Sequence changes in an antibody Fv modelled against a Rho-binding antiterminator

The target is the Rho-binding antiterminator of a Saprospiraceae bacterium.

Target sequence: MPDRTPYRPISCSFYDELELAALQQRLCLVHFRDEEGGELRVQSRIRQLLTRDGEEFLQLDTGEWVRLDRLIAIDDKRLEHYC

Starting Fv, with VH and VL each numbered sequentially: VH: QVQLQQSGAELVKPGASVKLSCKASGYTDTGKYNYWVKQRPGQGLEWIGEIYLSDGETNFNEKFKSKATLTVDKSSSTAYMQLSSLTSEDSAVYYCTRLDSNEYWGQGTLVTVSA VL: DIQMTQSPASLSVSVGETVTITCRASENIGGGLAWYQQKQGKSPQLLVYANNNLADGVPSRFSGSGSGTQYSLKINSLQSEDFGSYYCQHIRGLTWTFGGGTKLEIK

This is the structural model for those sequences.
């Protein structure tokens, strides 16, 4: 198994976008890397946001948890554009 | 609420190209993507590819990568699909969809390829 | 690419019966599966997304279930408006593959 990488906090502005999408219960295209580095996209709402031991996560409607620094984009809002 | 209006039916000859359009109207959010689906008569659904309205980035089903070209006009909220080098295998209804708070489907465009 | 195998290909049933349609993925899709209904001559409509979440306006007699590679759509107490074709679609990955479809007909 690949070693787990240290968490790198995301931009507050991007977090705000995630929080808005979650509050609105919008159906989104969530684009992220899995723990093995493979790219995945899921059509899902953001069910909730959670902070655990200094790391931030979102939960998809599939029940899957995604650490926020593994995100690539939600819809057209790309993490890399939020510094 | 979003409505997707697709261009009208096409009757074309083998070897030609056709450009289909899909215009969103009503309340819209331009930050979403469109994808296209093929359905031959009496057959199932095939995903063709998708395009992001904001930046024109595309992803394709490998089967359609050389057949279809996707573009967008962001100012008119219109997605386009051009099908090239048409054969009888391309005769089908083509649907556009948009994920925009919900999933919306156009009414479909019938393409008939006939000598 | 992920292959989606849907069964049965067709099914003849009566109003009031309970129907189960299955979809098998060639690899684990983690609940990333949607179900669509297509009535004759109409566009497909989303019924279920992310395995078991009903789309807005879908009657509660529809339900999705499954995990891993095996998924099902159940229709309890079939109504006359439920006849048509049903498709599963993989919605977790790099492609959006559809199953082959199930035609639901009146017996």
């Amino acid at each position: 198994m690949p070693d787990r990488t240290p968490y790198r906090p995301i931009s507050c502005s991007f977090y705000d976008e995630l929080e808005l999408a979650a509050l609105q219960q919008r159906l989104c295209l969530v684009h992220f890397r899995d723990e093995e580095g493979g790219e995945l996209r899921v059509q899902s709402r953001i069910r909730q946001l959670l902070t655990r031991d200094g790391e931030e996560f979102l939960q998809l409607d599939t029940g899957e948890w995604v650490r926020l620094d593994r995100l690539i984009a939600i819809d057209d809002k790309r993490l890399e554009h939020y510094c | 609420q979003v409505q997707l209006q697709q261009s009208g039916a096409e009757l074309v000859k083998p070897g030609a190209s056709v450009k289909l359009s899909c215009k969103a109207s009503g309340y819209t959010d331009t930050g979403k993507y469109n994808y296209w689906v093929k359905q031959r008569p009496g057959q199932g659904l095939e995903w063709i590819g998708e395009i992001y309205l904001s930046d024109g980035e595309t992803n394709f089903n490998e089967k359609f990568k050389s057949k279809a070209t996707l573009t967008v006009d962001k100012s008119s909220s219109t997605a386009y699909m051009q099908l090239s080098s048409l054969t009888s295998e391309d005769s089908a209804v083509y649907y556009c969809t948009r994920l925009d708070s919900n999933e919306y489907w156009g009414q479909g465009t019938l393409v008939t390829v006939s000598a | 690419d992920i292959q989606m195998t849907q069964s049965p290909a067709s099914l003849s049933v009566s109003v009031g019966e309970t129907v189960t349609i299955t979809c098998r993925a060639s690899e684990n899709i983690g609940g990333g599966l949607a179900w669509y209904q297509q009535k004759q001559g109409k566009s497909p409509q989303l019924l279920v997304y992310a395995n078991n979440n009903l789309a807005d306006g879908v009657p509660s007699r529809f339900s999705g279930s499954g995990s891993g590679t095996q998924y099902s759509l159940k229709i309890n107490s079939l109504q006359s408006e439920d006849f048509g074709s049903y498709y599963c679609q993989h919605i977790r990955g790099l492609t959006w593959t559809f199953g082959g479809g199930t035609k639901l007909e009146i017996k």

All structures and binding outcomes described here are computed predictions, not measurements.

The first step makes VL p.Leu94Glu in CDR-L3, where the leucine rests against target Glu39 and its backbone hydrogen-bonds to target Arg41. When this change is introduced, predicted binding is greatly weakened. The variant cannot be placed reliably on the target, although repulsion from target Glu39 is a plausible cause. The starting Fv remains the working design.

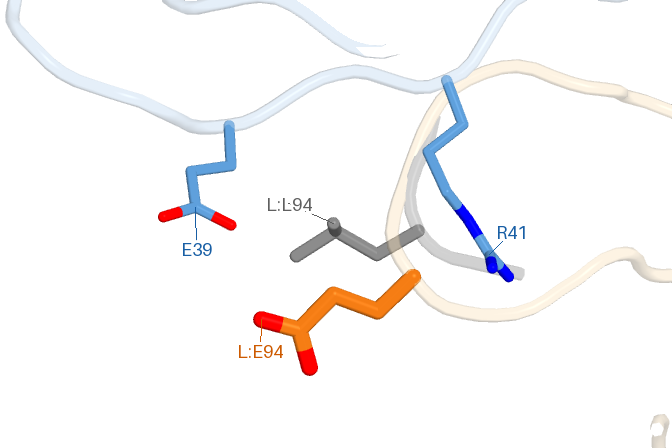
VL p.Leu94Glu beside target Glu39 and Arg41, with the old side chain gray, the new one orange and target residues blue. Here and below, any dashes link polar atoms that lie close in one sampled model; only those that persist from model to model count as bonds in the text.

Step 2 combines VH p.Tyr33Ile and VH p.Leu99Val. The CDR-H1 tyrosine contacts target Leu29 and hydrogen-bonds to target Gln43, while the CDR-H3 leucine lies against target Leu27, Cys28, Leu29 and Gln43. The variant is predicted to associate less readily than the working design and is dropped. No dependable binding geometry emerges. Shorter, β-branched side chains may fit this patch poorly, but their separate effects are unknown.

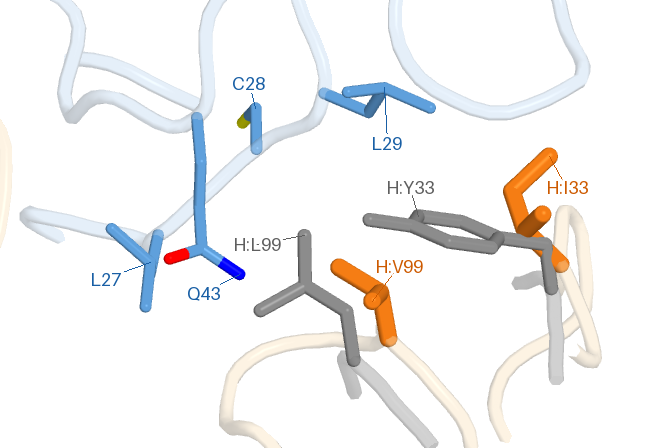
VH p.Tyr33Ile and p.Leu99Val with target Leu27, Cys28, Leu29 and Gln43.

Step 3, VL p.Tyr49Ser, replaces a framework tyrosine that touches target Leu27, Arg45 and Asp61 and hydrogen-bonds to that arginine. The predicted effect on binding is strongly detrimental, so tyrosine stays. The modelled arrangement is too uncertain to assign contacts, but serine is probably too small to span these residues.

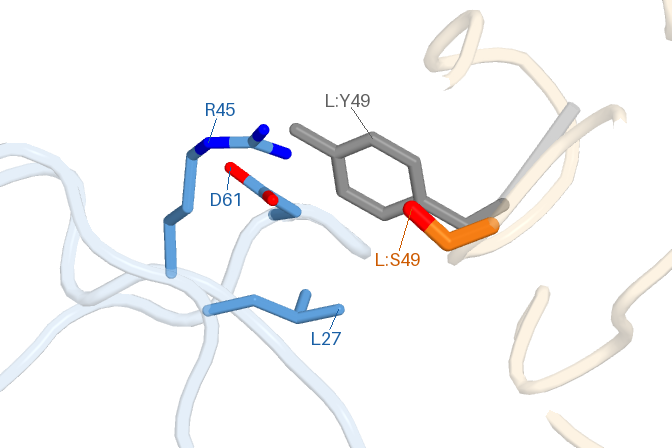
VL p.Tyr49Ser with target Leu27, Arg45 and Asp61.

Step 4 makes VL p.Gly30Arg in CDR-L1, where glycine only grazes target Thr62. With arginine introduced, predicted binding improves, and the change enters the working design. VL Arg30 forms a salt bridge with target Glu64, and VL Arg92 gains contact with target Leu40. The long, positive side chain probably helps by reaching a carboxylate inaccessible to glycine.

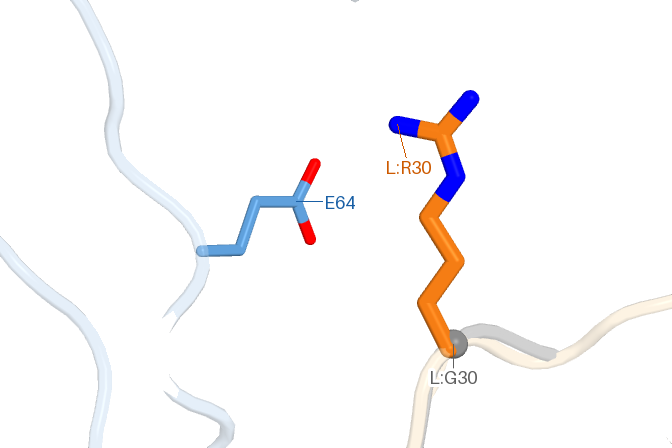
VL p.Gly30Arg with target Glu64.

Step 5, VH p.Ser101Gly, alters a CDR-H3 serine in marginal contact with target Leu27. This variant is expected to bind more readily and becomes the working design. VH Gly101 makes a main-chain hydrogen bond to the backbone of target Leu27. Elsewhere, VH Leu99 meets target Cys28, and VL Tyr49 and VL Asn53 gain hydrogen bonds to target Asp61. Glycine's conformational freedom may let the loop settle against the target backbone.

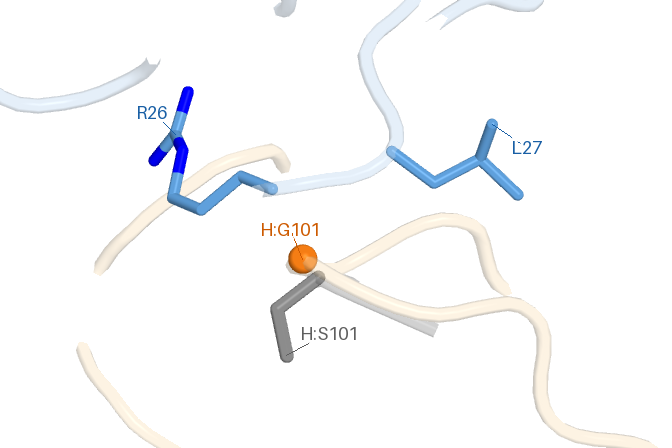
VH p.Ser101Gly with target Arg26 and Leu27.

Step 6 pairs VH p.Tyr33His with VL p.Trp96Asn. Both original rings contact target Leu29, and the CDR-L3 tryptophan also meets target Arg41 and Gln43. The computed effect is strongly unfavorable, and neither change is kept. VH His33 still touches target Leu29, but VL Asn96 has no persistent partner. Despite some new contacts elsewhere, the backbone hydrogen bonds from VL Ile91 and VL Leu94 to the target disappear. Losing the broad indole surface is a likely cause, though the pair does not isolate it.

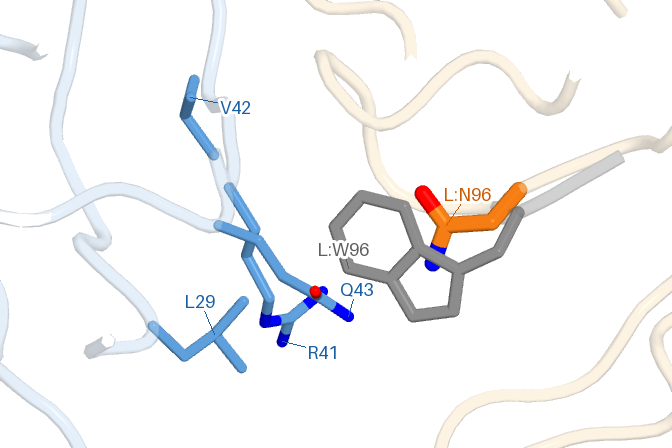
VL p.Trp96Asn with target Leu29, Arg41, Val42 and Gln43.

Step 7 makes VL p.Gly32His at a CDR-L1 glycine that lightly brushes target Thr62. When histidine is introduced, predicted binding falls sharply, so glycine is retained. VL His32 contacts target Val42 and Thr62 and hydrogen-bonds to target Glu64. However, VL Tyr49 loses its packing against target Arg45 and its bond to target Asp61, while VL Ala50 leaves target Thr62. The added bulk may win local contacts by displacing its neighbors.

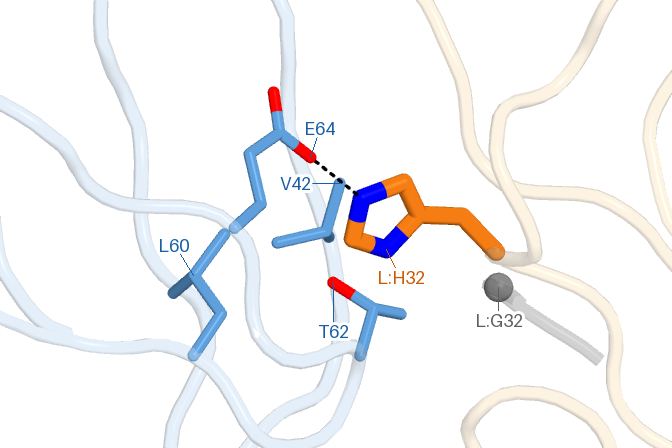
VL p.Gly32His with target Val42, Leu60, Thr62 and Glu64.

Step 8, VL p.Ile91Gln, replaces a CDR-L3 residue that lies against target Gln43 and pairs with it backbone to backbone. The variant is predicted to associate more readily and is carried forward. Glutamine keeps both interactions, so its own contacts do not explain the gain. A small repositioning may contribute: VH Leu99 and VH Glu103 engage target Gln43 and VL Leu94 meets target Glu39, although VL Trp96 leaves target Arg41.

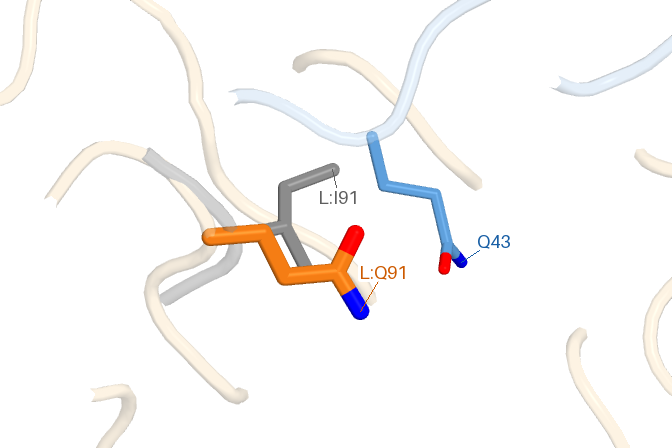
VL p.Ile91Gln with target Gln43.

Step 9 makes VL p.Asn53His in CDR-L2, where asparagine touches target Asp61 and hydrogen-bonds to its backbone. The predicted effect on binding is essentially neutral, and asparagine stays. Histidine preserves the contact without the hydrogen bond, suggesting that this bond contributes little.

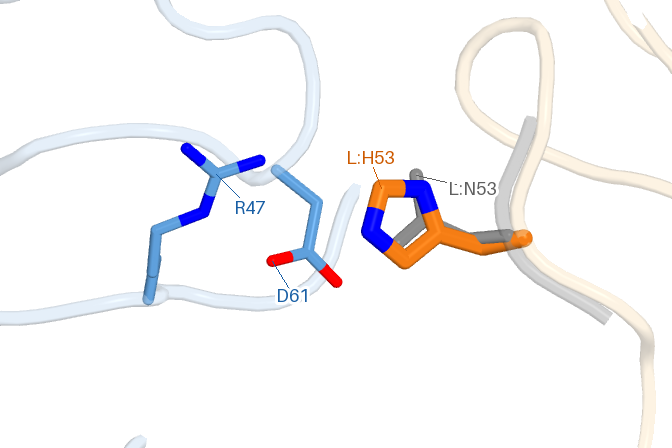
VL p.Asn53His with target Arg47 and Asp61.

Step 10, VH p.Leu99Pro, changes the leucine covering target Leu27, Cys28, Leu29 and Gln43. With proline in the working design, modelled binding is much weaker, and the change is discarded. VH Pro99 only skims target Gln43, and both VL Tyr49 and VL Asn53 lose their hydrogen bonds to target Asp61. Proline lacks leucine's reach and may also distort the loop. A need for reach would fit the valine-containing variant of step 2 as well.

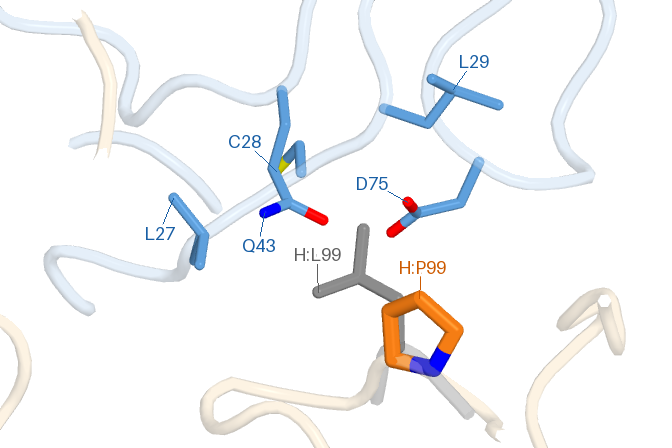
VH p.Leu99Pro with target Leu27, Cys28, Leu29, Gln43 and Asp75.

Step 11 combines VH p.Gly31Asp and VH p.Glu50Asp. The CDR-H1 glycine scarcely contacts target Asp75 and Asp76, while the CDR-H2 glutamate forms a salt bridge with target Arg41. The variant is predicted to bind more readily, and both changes are adopted. VH Asp31 only grazes target Asp76, and VH Asp50 keeps the bridge. New contacts join VH Asn59 to target Arg41 and VL Leu94 to target Leu40, and VH Asp100 forms a salt bridge with target Arg26. The shorter acid at VH 50 might permit a closer fit, but neither change can be credited alone.

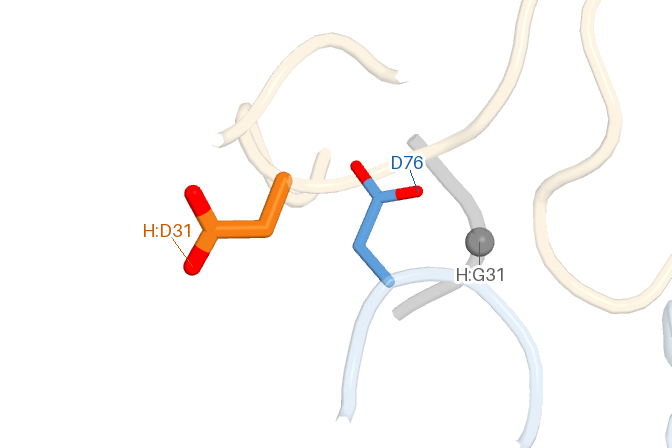
VH p.Gly31Asp with target Asp76, the previous binder superimposed on the new pose.

Step 12 pairs VH p.Asp50Asn with VH p.Tyr52Pro. Both original CDR-H2 residues engage target Arg41, by a salt bridge and a hydrogen bond respectively, and the tyrosine also contacts target Leu29, Asp75 and Asp76. The computed effect is about neutral, leaving the working design unchanged. VH Asn50 hardly reaches target Arg41, and VH Pro52 makes no stable contact. A new salt bridge from VH Lys32 to target Asp76 may compensate in part, but the contacts do not fully explain this tolerance.

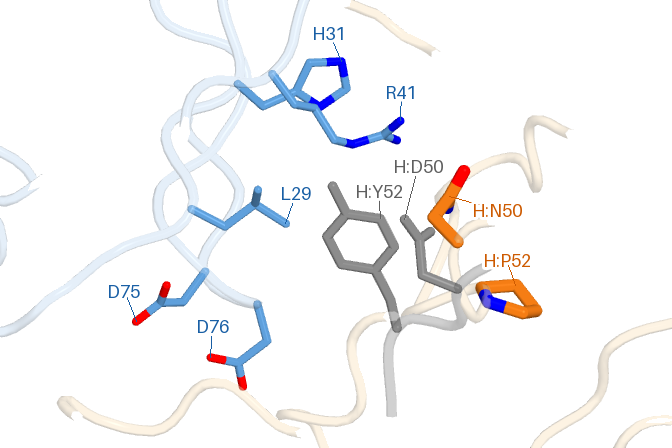
VH p.Asp50Asn and p.Tyr52Pro with target Leu29, His31, Arg41, Asp75 and Asp76.

Step 13, VL p.Tyr49Phe, revisits the tyrosine that contacts target Leu27, Arg45 and Asp61 and now hydrogen-bonds to the latter two. When phenylalanine is introduced, predicted binding is essentially unchanged, and tyrosine is kept. The ring preserves the packing without either hydrogen bond. Taken with the serine variant, this suggests that the aromatic surface matters much more than the hydroxyl.

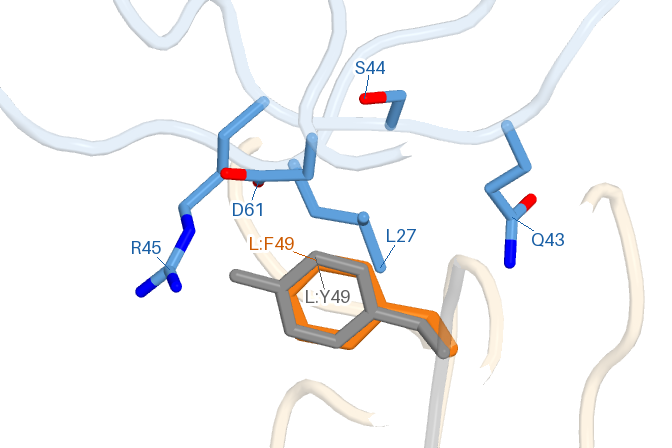
VL p.Tyr49Phe with target Leu27, Gln43, Ser44, Arg45 and Asp61.

Step 14 makes VH p.Tyr33Arg at the tyrosine resting on target Leu29. The variant is expected to associate about as readily as the working design and is not adopted. Arginine maintains that contact, although it approaches the like-charged target Arg41 and the bridge from VH Asp100 to target Arg26 is lost. Its long aliphatic stem may substitute for the ring.

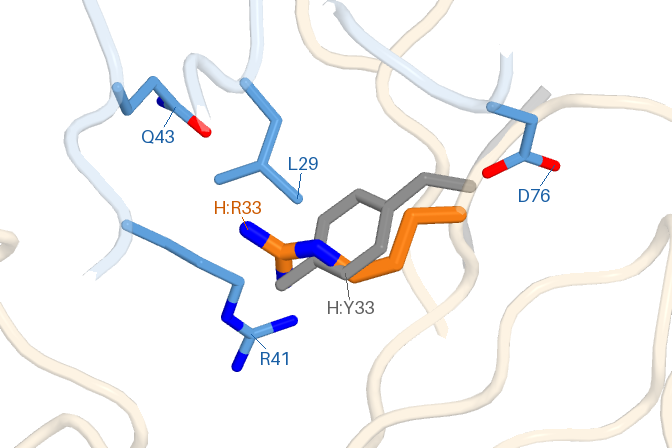
VH p.Tyr33Arg with target Leu29, Arg41, Gln43 and Asp76.

Step 15 combines VH p.Leu53Arg and VL p.Arg92Leu. The CDR-H2 leucine just brushes target Asp76, whereas the CDR-L3 arginine contacts target Leu40 and Val42 and forms a salt bridge with target Glu64. The predicted effect is detrimental, and both changes are dropped. VH Arg53 finds no lasting partner, and VL Leu92 retains only target Leu40. Losing the bridge to target Glu64 may outweigh new salt bridges elsewhere, though the two changes are not separated.

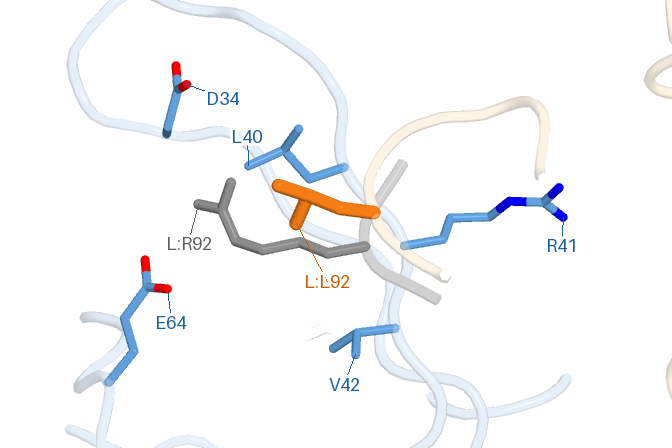
VL p.Arg92Leu with target Asp34, Leu40, Arg41, Val42 and Glu64.

The best design overall is the one reached in step 11, which is predicted to bind far better than the starting Fv and has a confidently modelled interface. It carries VH p.Gly31Asp, p.Glu50Asp and p.Ser101Gly, together with VL p.Gly30Arg and p.Ile91Gln.

Final design: VH: QVQLQQSGAELVKPGASVKLSCKASGYTDTDKYNYWVKQRPGQGLEWIGDIYLSDGETNFNEKFKSKATLTVDKSSSTAYMQLSSLTSEDSAVYYCTRLDGNEYWGQGTLVTVSA VL: DIQMTQSPASLSVSVGETVTITCRASENIRGGLAWYQQKQGKSPQLLVYANNNLADGVPSRFSGSGSGTQYSLKINSLQSEDFGSYYCQHQRGLTWTFGGGTKLEIK

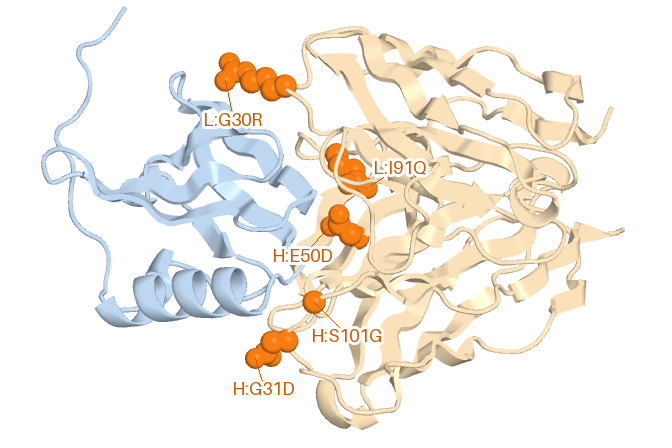
The final complex, with the target pale blue, the binder pale orange and side chains that differ from the start shown as orange spheres.

The predictions favor a binder that covers target Leu27, Leu29 and their neighbors with substantial nonpolar side chains. These are leucine at VH 99, an aromatic ring at VL 49 and probably tryptophan at VL 96. Around them, CDR-L3 makes backbone hydrogen bonds along the strand bearing target Arg41 and Gln43, with glutamine preferred to isoleucine at VL 91, while glycine at VH 101 bonds to the backbone of target Leu27. Positive charge is favored near target Glu64, supplied by arginine at VL 30 and probably VL 92. Aspartates at VH 31 and VH 50 are favored as a pair, although the salt bridge to target Arg41 does not appear indispensable.

The models tolerate arginine at VH 33, histidine at VL 53 and loss of the VL 49 hydroxyl. They argue against shrinking the main packing residues, adding bulk at VL 32 even when it creates contacts, and placing an acid at VL 94 beside target Glu39.